# Reading a minibinder's interface with SUMO, substitution by substitution

The target, small ubiquitin-related modifier (SUMO) from Lophotrochozoa: MTDKETKDVKPNTDHVNLRVSNQDGSSVTFKIKKHASLKKLMNAYCAREGIDMNAVKFRFDGVPLNPEDTAADLNMEDDDTIDVFQNQTGGGLVEAC

The starting 68-residue minibinder: SIFLRRRFIRFRGRNYIVDAYREGSRVWYGLYRDVNGRADDDNTLIAIPAVASDDAAVRIFRAVLAAQ

In silico complex, binder last:
């Protein structure tokens, strides 16, 4: 049996499943690359829920997340949970004028 | 996983692929960069769980692309 181009690569560890859980106990799972900015996940969650990203904060293990963070930076693993909270003082001065 | 349907998004001069696929009993939607008519694991941008419809998934993905 001759070797063909091996697409028989190890399990795909470039991606991670991350659960996003809100204060009501609802959760949604997203798949992203470990080295991708979590901005995509945050925007997808907010778009799905119809909320402004500036109106909420995301936390992992109690620590605030920034949009430029990656799952790899924070050593996130499959099925880890990101928590979403309402801002206590709101997004501040989001005045149209 | 089992492929179900494919949609396309054109955004800011670039083409993207949206694939609906089943993984177990759950339907997922993946957003991919369209590289020469191909979508593979290297092109994956994000995947989300099933939403109300294919159109809802496309709307969410357009919002993700617009916010970048």
């Amino acid at each position: 049996m001759t070797d063909k181009e091996t697409k028989d690569v190890k399990p795909n560890t470039d991606h991670v499943n991350l659960r996003v859980s809100n204060q009501d106990g609802s959760s949604v799972t997203f798949k992203i690359k470990k080295h991708a900015s979590l901005k995509k996940l945050m925007n997808a969650y907010c778009a799905r829920e119809g909320i402004d990203m500036n109106a909420v904060k995301f936390r992992f293990d109690g620590v605030p997340l920034n949009p430029e963070d990656t799952a790899a930076d924070l050593n996130m693993e499959d099925d880890d949970t990101i928590d979403v909270f309402q801002n206590q003082t709101g997004g501040g001065l989001v005045e149209a004028c | 996983s089992i492929f179900l349907r494919r949609r396309f998004i054109r955004f800011r001069g670039r083409n993207y692929i949206v694939d609906a696929y089943r993984e177990g009993s759950r339907v997922w939607y993946g957003l991919y960069r369209d590289v020469n008519g191909r979508a593979d694991d290297d092109n994956t941008l994000i995947a989300i769980p099933a939403v109300a419809s294919d159109d809802a998934a496309v709307r969410i993905f357009r919002a993700v692309l617009a916010a970048q």

The site spans a target strand (Val28 to Lys33), nearby His15, and a helix (Lys39 to Arg48). The binder lays its fourth strand along that strand and its helix against that helix. All structures and binding changes here are computational predictions, unconfirmed by measurement. Substitutions are always in the binder, and carry forward only when they yield a new running best.

## Trial 1

Q: Binder Tyr21 grazes target Lys31, and binder Ile46 rests against target Lys40. What do Y21A and I46K do?

A: Predicted binding is reduced, and no reliable pose emerges. A lysine beside target Lys40 may be repelled, though losing the tyrosine could also matter.

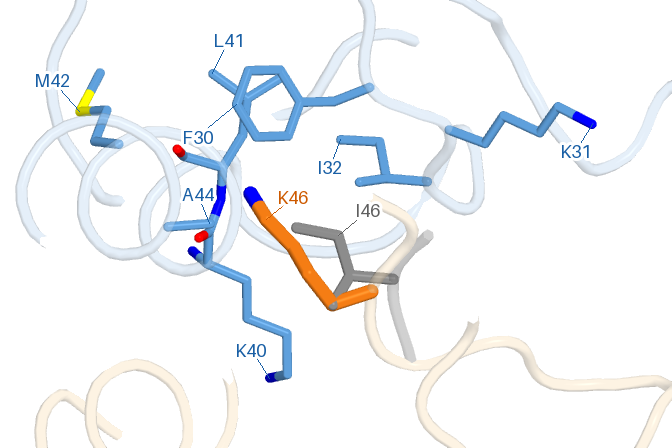
I46K, overlaid on the earlier pose near target Phe30, Ile32 and Lys40, with the old side chain gray, the new one orange and target residues blue. Each close-up shows one of several predicted models, with close polar atoms joined by dashes; the text follows the consensus of the predictions, so the two can differ.

## Trial 2

Q: Ile48, on the binder's fourth strand, lies against target Phe30. What follows from I48A?

A: Predicted affinity is lower, and the binder's placement becomes uncertain. Alanine is probably too short to cover the aromatic ring.

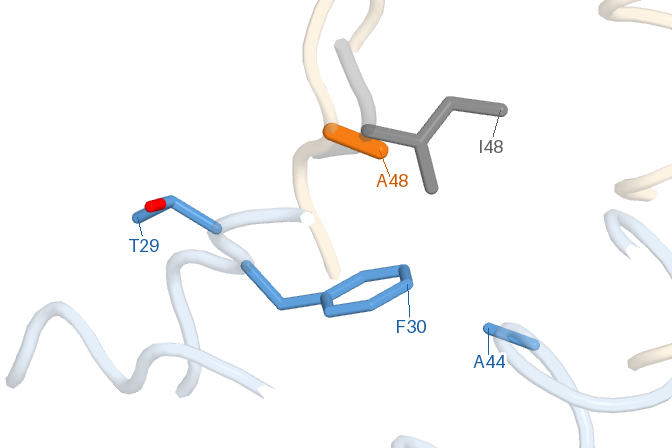
I48A with target Thr29, Phe30 and Ala44.

## Trial 3

Q: Binder loop residue Arg38 has no lasting target contact, while Pro49 touches target Val28 and Thr29. How do R38K and P49A fare?

A: The pair is predicted to diminish binding greatly. Without a trustworthy pose, neither substitution can be singled out.

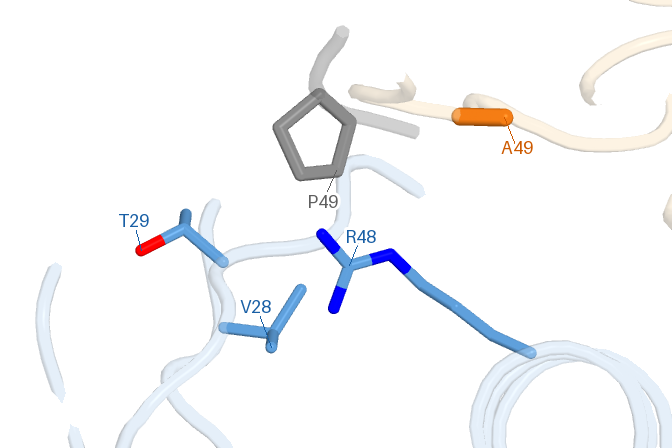
P49A, overlaid on the earlier pose near target Val28, Thr29 and Arg48.

## Trial 4

Q: On the binder's second strand, Tyr21 skims target Lys31 and Glu23 forms a salt bridge with it. What about Y21L and E23K?

A: Predicted binding is reduced, with no dependable pose. The reversed charge may repel target Lys31, but the tyrosine is again missing too.

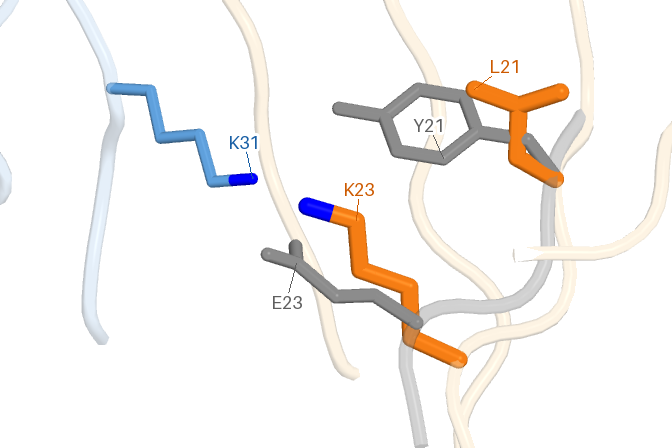
E23K and Y21L, overlaid on the earlier pose near target Lys31.

## Trial 5

Q: Binder Ala47 touches target Lys31, and their backbones hydrogen-bond. What does A47I do?

A: Predicted binding is essentially unchanged. Isoleucine keeps both interactions, and small additions elsewhere bring no clear benefit. This position probably works mainly through its backbone.

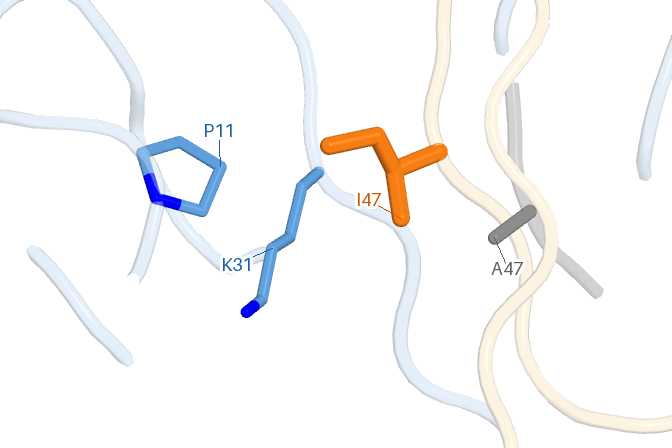
A47I with target Pro11 and Lys31.

## Trial 6

Q: Binder Glu23 pairs with target Lys31, and binder loop residue Thr44 meets target His15. What comes of E23D and T44M?

A: Predicted binding is greatly improved, making this the running best. Asp23 gives up the salt bridge, while Met44 reaches target His15, Lys31 and Ile32, and binder Asp41 settles against His15. A longer nonpolar side chain may suit this patch, but neither substitution is tested alone.

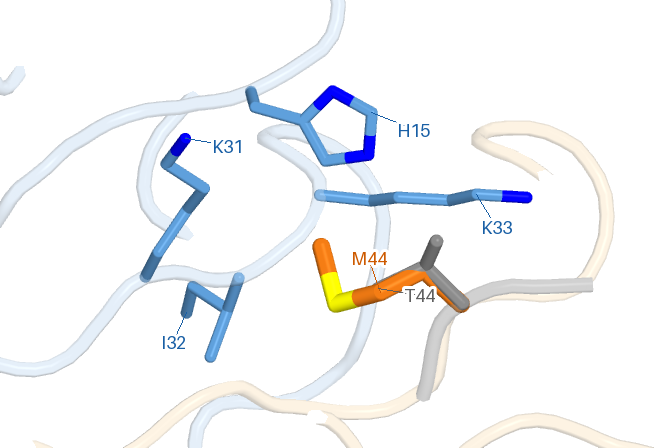
T44M with target His15, Lys31, Ile32 and Lys33.

## Trial 7

Q: Leu45, on the binder's fourth strand, leans on target Lys40. What happens with L45F?

A: Predicted affinity is much lower. Phenylalanine still meets Lys40, but neighboring binder Ile46 trades that lysine for target Phe30. The rigid ring may disturb the local fit.

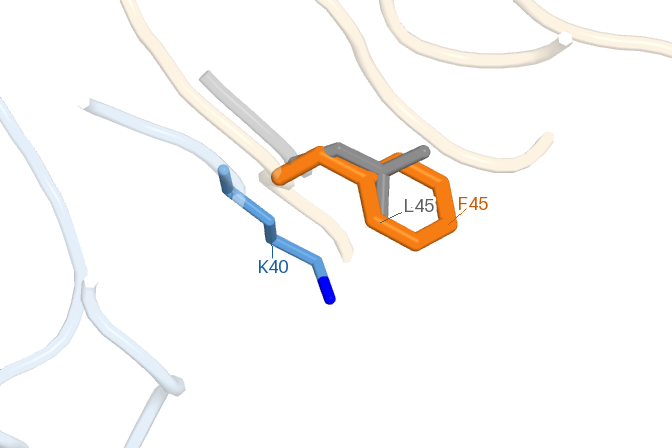
L45F with target Lys40.

## Trial 8

Q: Binder Asn43 brushes target Lys33, while Val64, on the binder's helix, sits against target Lys40, Asn43 and Ala44. How do N43D and V64A compare?

A: Predicted binding is reduced. Asp43 finds no stable partner, Ala64 keeps only target Lys40, and contacts shift along the fourth strand. Looser helix packing is plausible, though the aspartate may contribute.

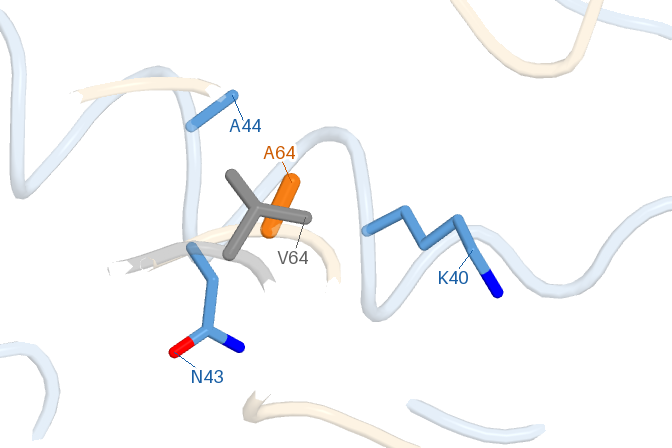
V64A with target Lys40, Asn43 and Ala44.

## Trial 9

Q: Asp41, in a binder loop, rests on target His15. What does D41R bring?

A: It is predicted to diminish binding sharply, and the pose becomes unreliable. A long, positive side chain may suit this lysine-rich neighborhood poorly.

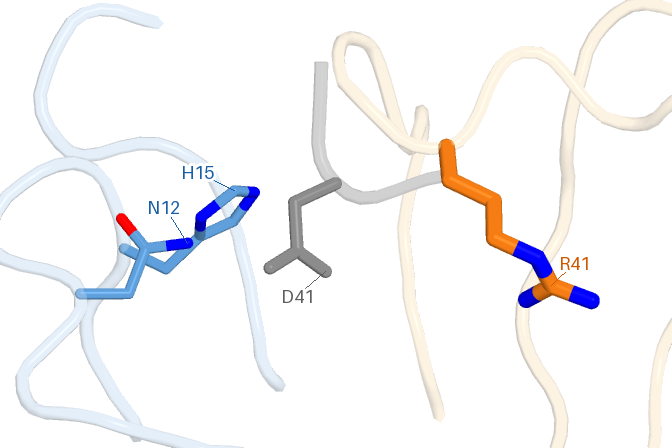
D41R with target Asn12 and His15.

## Trial 10

Q: Ala67, near the end of the binder's helix, touches target Asn43. What is the effect of A67L?

A: Predicted affinity is far lower. Leu67 still touches Asn43 and adds a hydrogen bond involving the backbone, so the contacts do not explain the loss.

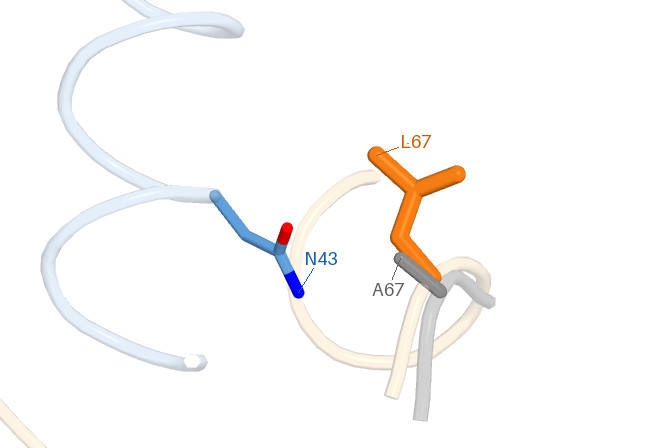
A67L with target Asn43.

## Trial 11

Q: Ala50, just past the binder's fourth strand, makes only glancing contact with target Arg48. What does A50G do?

A: Predicted binding is improved, and this becomes the running best. Gly50 hydrogen-bonds to Arg48 through its backbone, perhaps because glycine lets the loop turn more freely. Elsewhere, binder Asp41 gains a backbone hydrogen bond with target His15, while binder Val51 leaves Arg48.

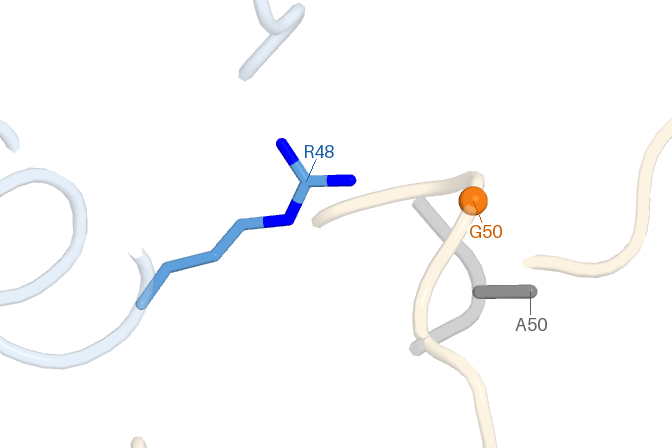
A50G with target Arg48.

## Trial 12

Q: Binder Asp41 now both touches target His15 and makes a backbone hydrogen bond with it. How does D41T fare?

A: Predicted binding is strongly reduced. Thr41 has no lasting target contact, and binder Met44 loses target Ile32. Since arginine also fares poorly here, aspartate may help position the loop.

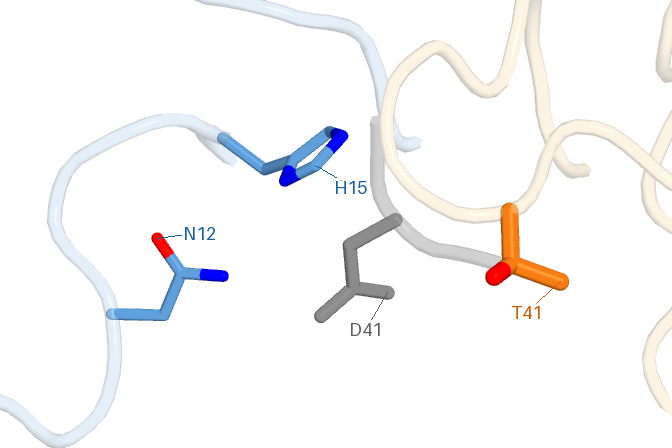
D41T with target Asn12 and His15.

## Trial 13

Q: Ile60, on the binder's helix, covers target Ala44, Ala47 and Arg48. What follows from I60E?

A: Predicted affinity is much lower. Glutamate forms a salt bridge with Arg48 but abandons the alanines, and binder Gly50 loses its hydrogen bond. The charge pair apparently cannot replace nonpolar packing.

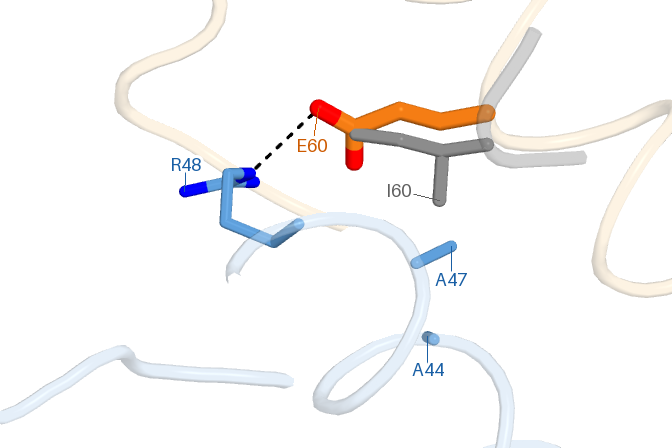
I60E with target Ala44, Ala47 and Arg48.

## Trial 14

Q: Binder Arg26 lightly touches target Thr29, and the binder's terminal Gln68 lies against target Lys40. What do R26L and Q68R do?

A: Together they are predicted to diminish binding greatly. Leu26 has no stable contact, and Arg68 exchanges Lys40 for a backbone hydrogen bond with target Lys39. Positive charge beside these lysines may be costly, but either substitution could be responsible.

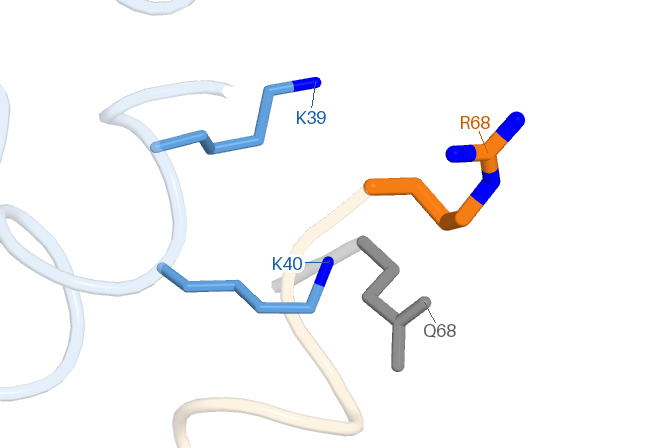
Q68R with target Lys39 and Lys40.

## Trial 15

Q: Binder Leu45 still rests on target Lys40. What happens with L45Y?

A: Predicted binding is greatly reduced. Tyrosine keeps that contact, but binder Ile46 loses Lys40 and binder Trp28 loses target Lys31. As with phenylalanine, a ring here seems to unsettle its surroundings.

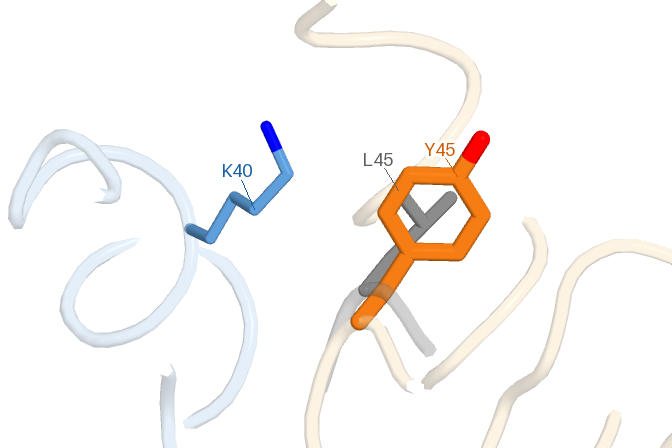
L45Y with target Lys40.

## Trial 16

Q: Binder Val64 contacts target Lys40, Asn43 and Ala44, and binder Gln68 meets Lys40. What comes of V64A and Q68M?

A: Predicted affinity is far lower. Ala64 retains only Ala44, while Met68 keeps Lys40 and adds a backbone hydrogen bond with target Lys39. Both trials containing V64A suggest that valine's bulk matters, though neither isolates it.

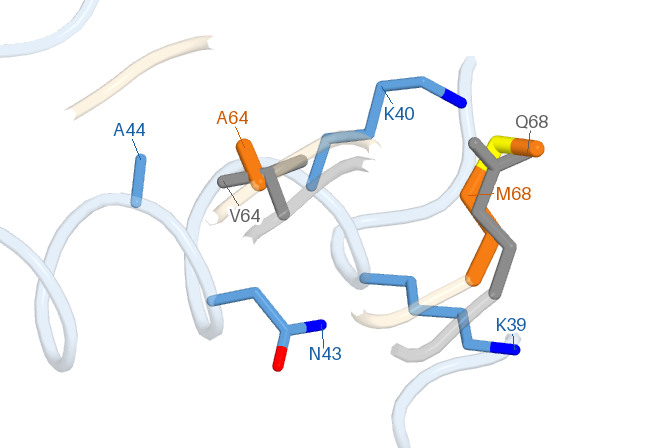
V64A and Q68M with target Lys39, Lys40, Asn43 and Ala44.

## Trial 17

Q: Pro49, ending the binder's fourth strand, touches target Thr29. What does P49A do alone?

A: It is predicted to boost binding, giving a new running best. Ala49 forms a backbone-to-backbone hydrogen bond with Thr29, and binder Arg26 and Trp28 also engage that residue. Alanine has the backbone NH that proline lacks, which probably extends the strand pairing. The loss in trial 3 may therefore reflect R38K or the earlier sequence background.

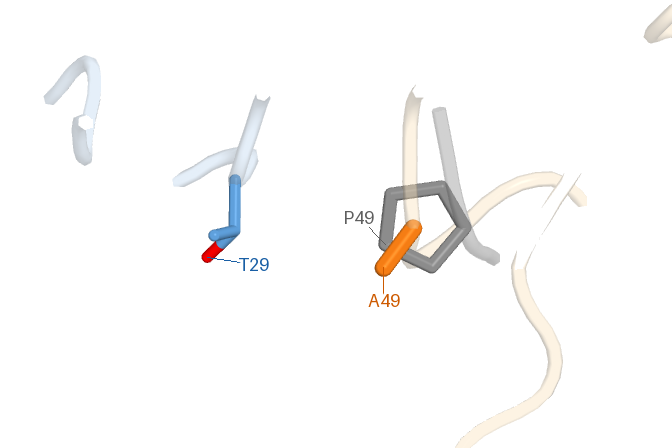
P49A with target Thr29.

## Trial 18

Q: Binder Met44 spans target His15, Lys31 and Ile32. How does M44L compare?

A: Predicted binding is about unchanged, so methionine stays. Leucine touches only Lys31, suggesting that methionine's wider reach is not essential.

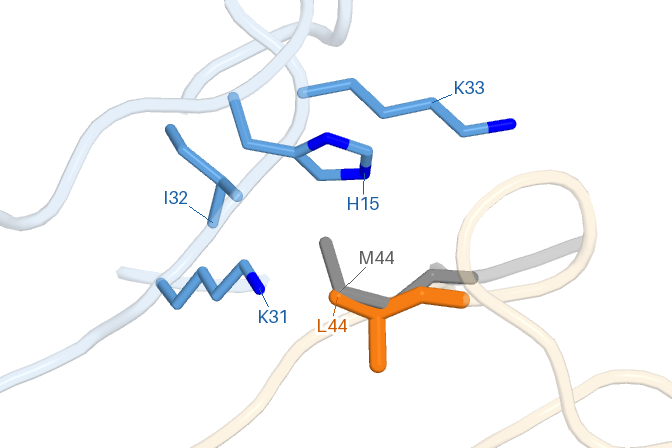
M44L with target His15, Lys31, Ile32 and Lys33.

## What this target wants from a binder

The overall best comes from trial 17 and carries E23D, T44M, P49A and A50G. Its predicted affinity is much higher than the starting design's, and its modelled interface is confident.

Its sequence: SIFLRRRFIRFRGRNYIVDAYRDGSRVWYGLYRDVNGRADDDNMLIAIAGVASDDAAVRIFRAVLAAQ

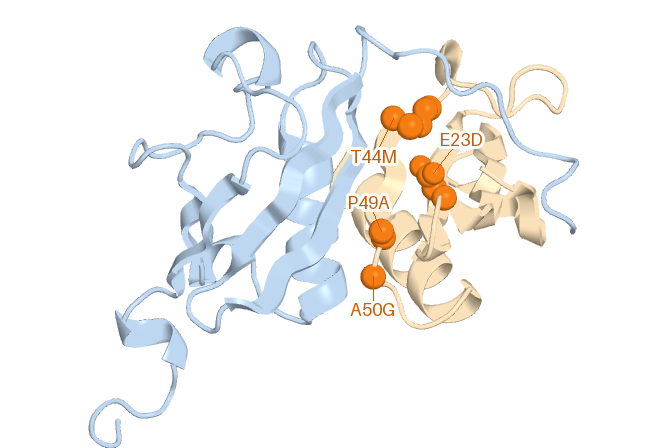
The final complex, with the target pale blue, the binder pale orange and side chains that differ from the start as orange spheres.

The predictions favor a binder strand that pairs with the target's: binder Ala47 with target Lys31, and binder Ala49 with target Thr29. Position 47 tolerates isoleucine, position 49 benefits from a free backbone NH, and glycine at 50 suits the approach to target Arg48.

Nonpolar side chains supply the packing. Binder Ile46, Ile48 and Trp28 meet target Phe30, Leu45 rests on target Lys40, and Ile60 and Val64 cover the target helix around Ala44. In the loop near target His15, the predictions favor aspartate at binder position 41 and accept methionine or leucine at 44.

They disfavor aromatic rings at binder position 45, alanine at 48, glutamate at 60, leucine at 67, and arginine or threonine at 41. Paired substitutions also caution, less firmly, against shrinking Val64 or placing positive charges beside the target's lysines. An added salt bridge or hydrogen bond does not by itself ensure higher predicted affinity.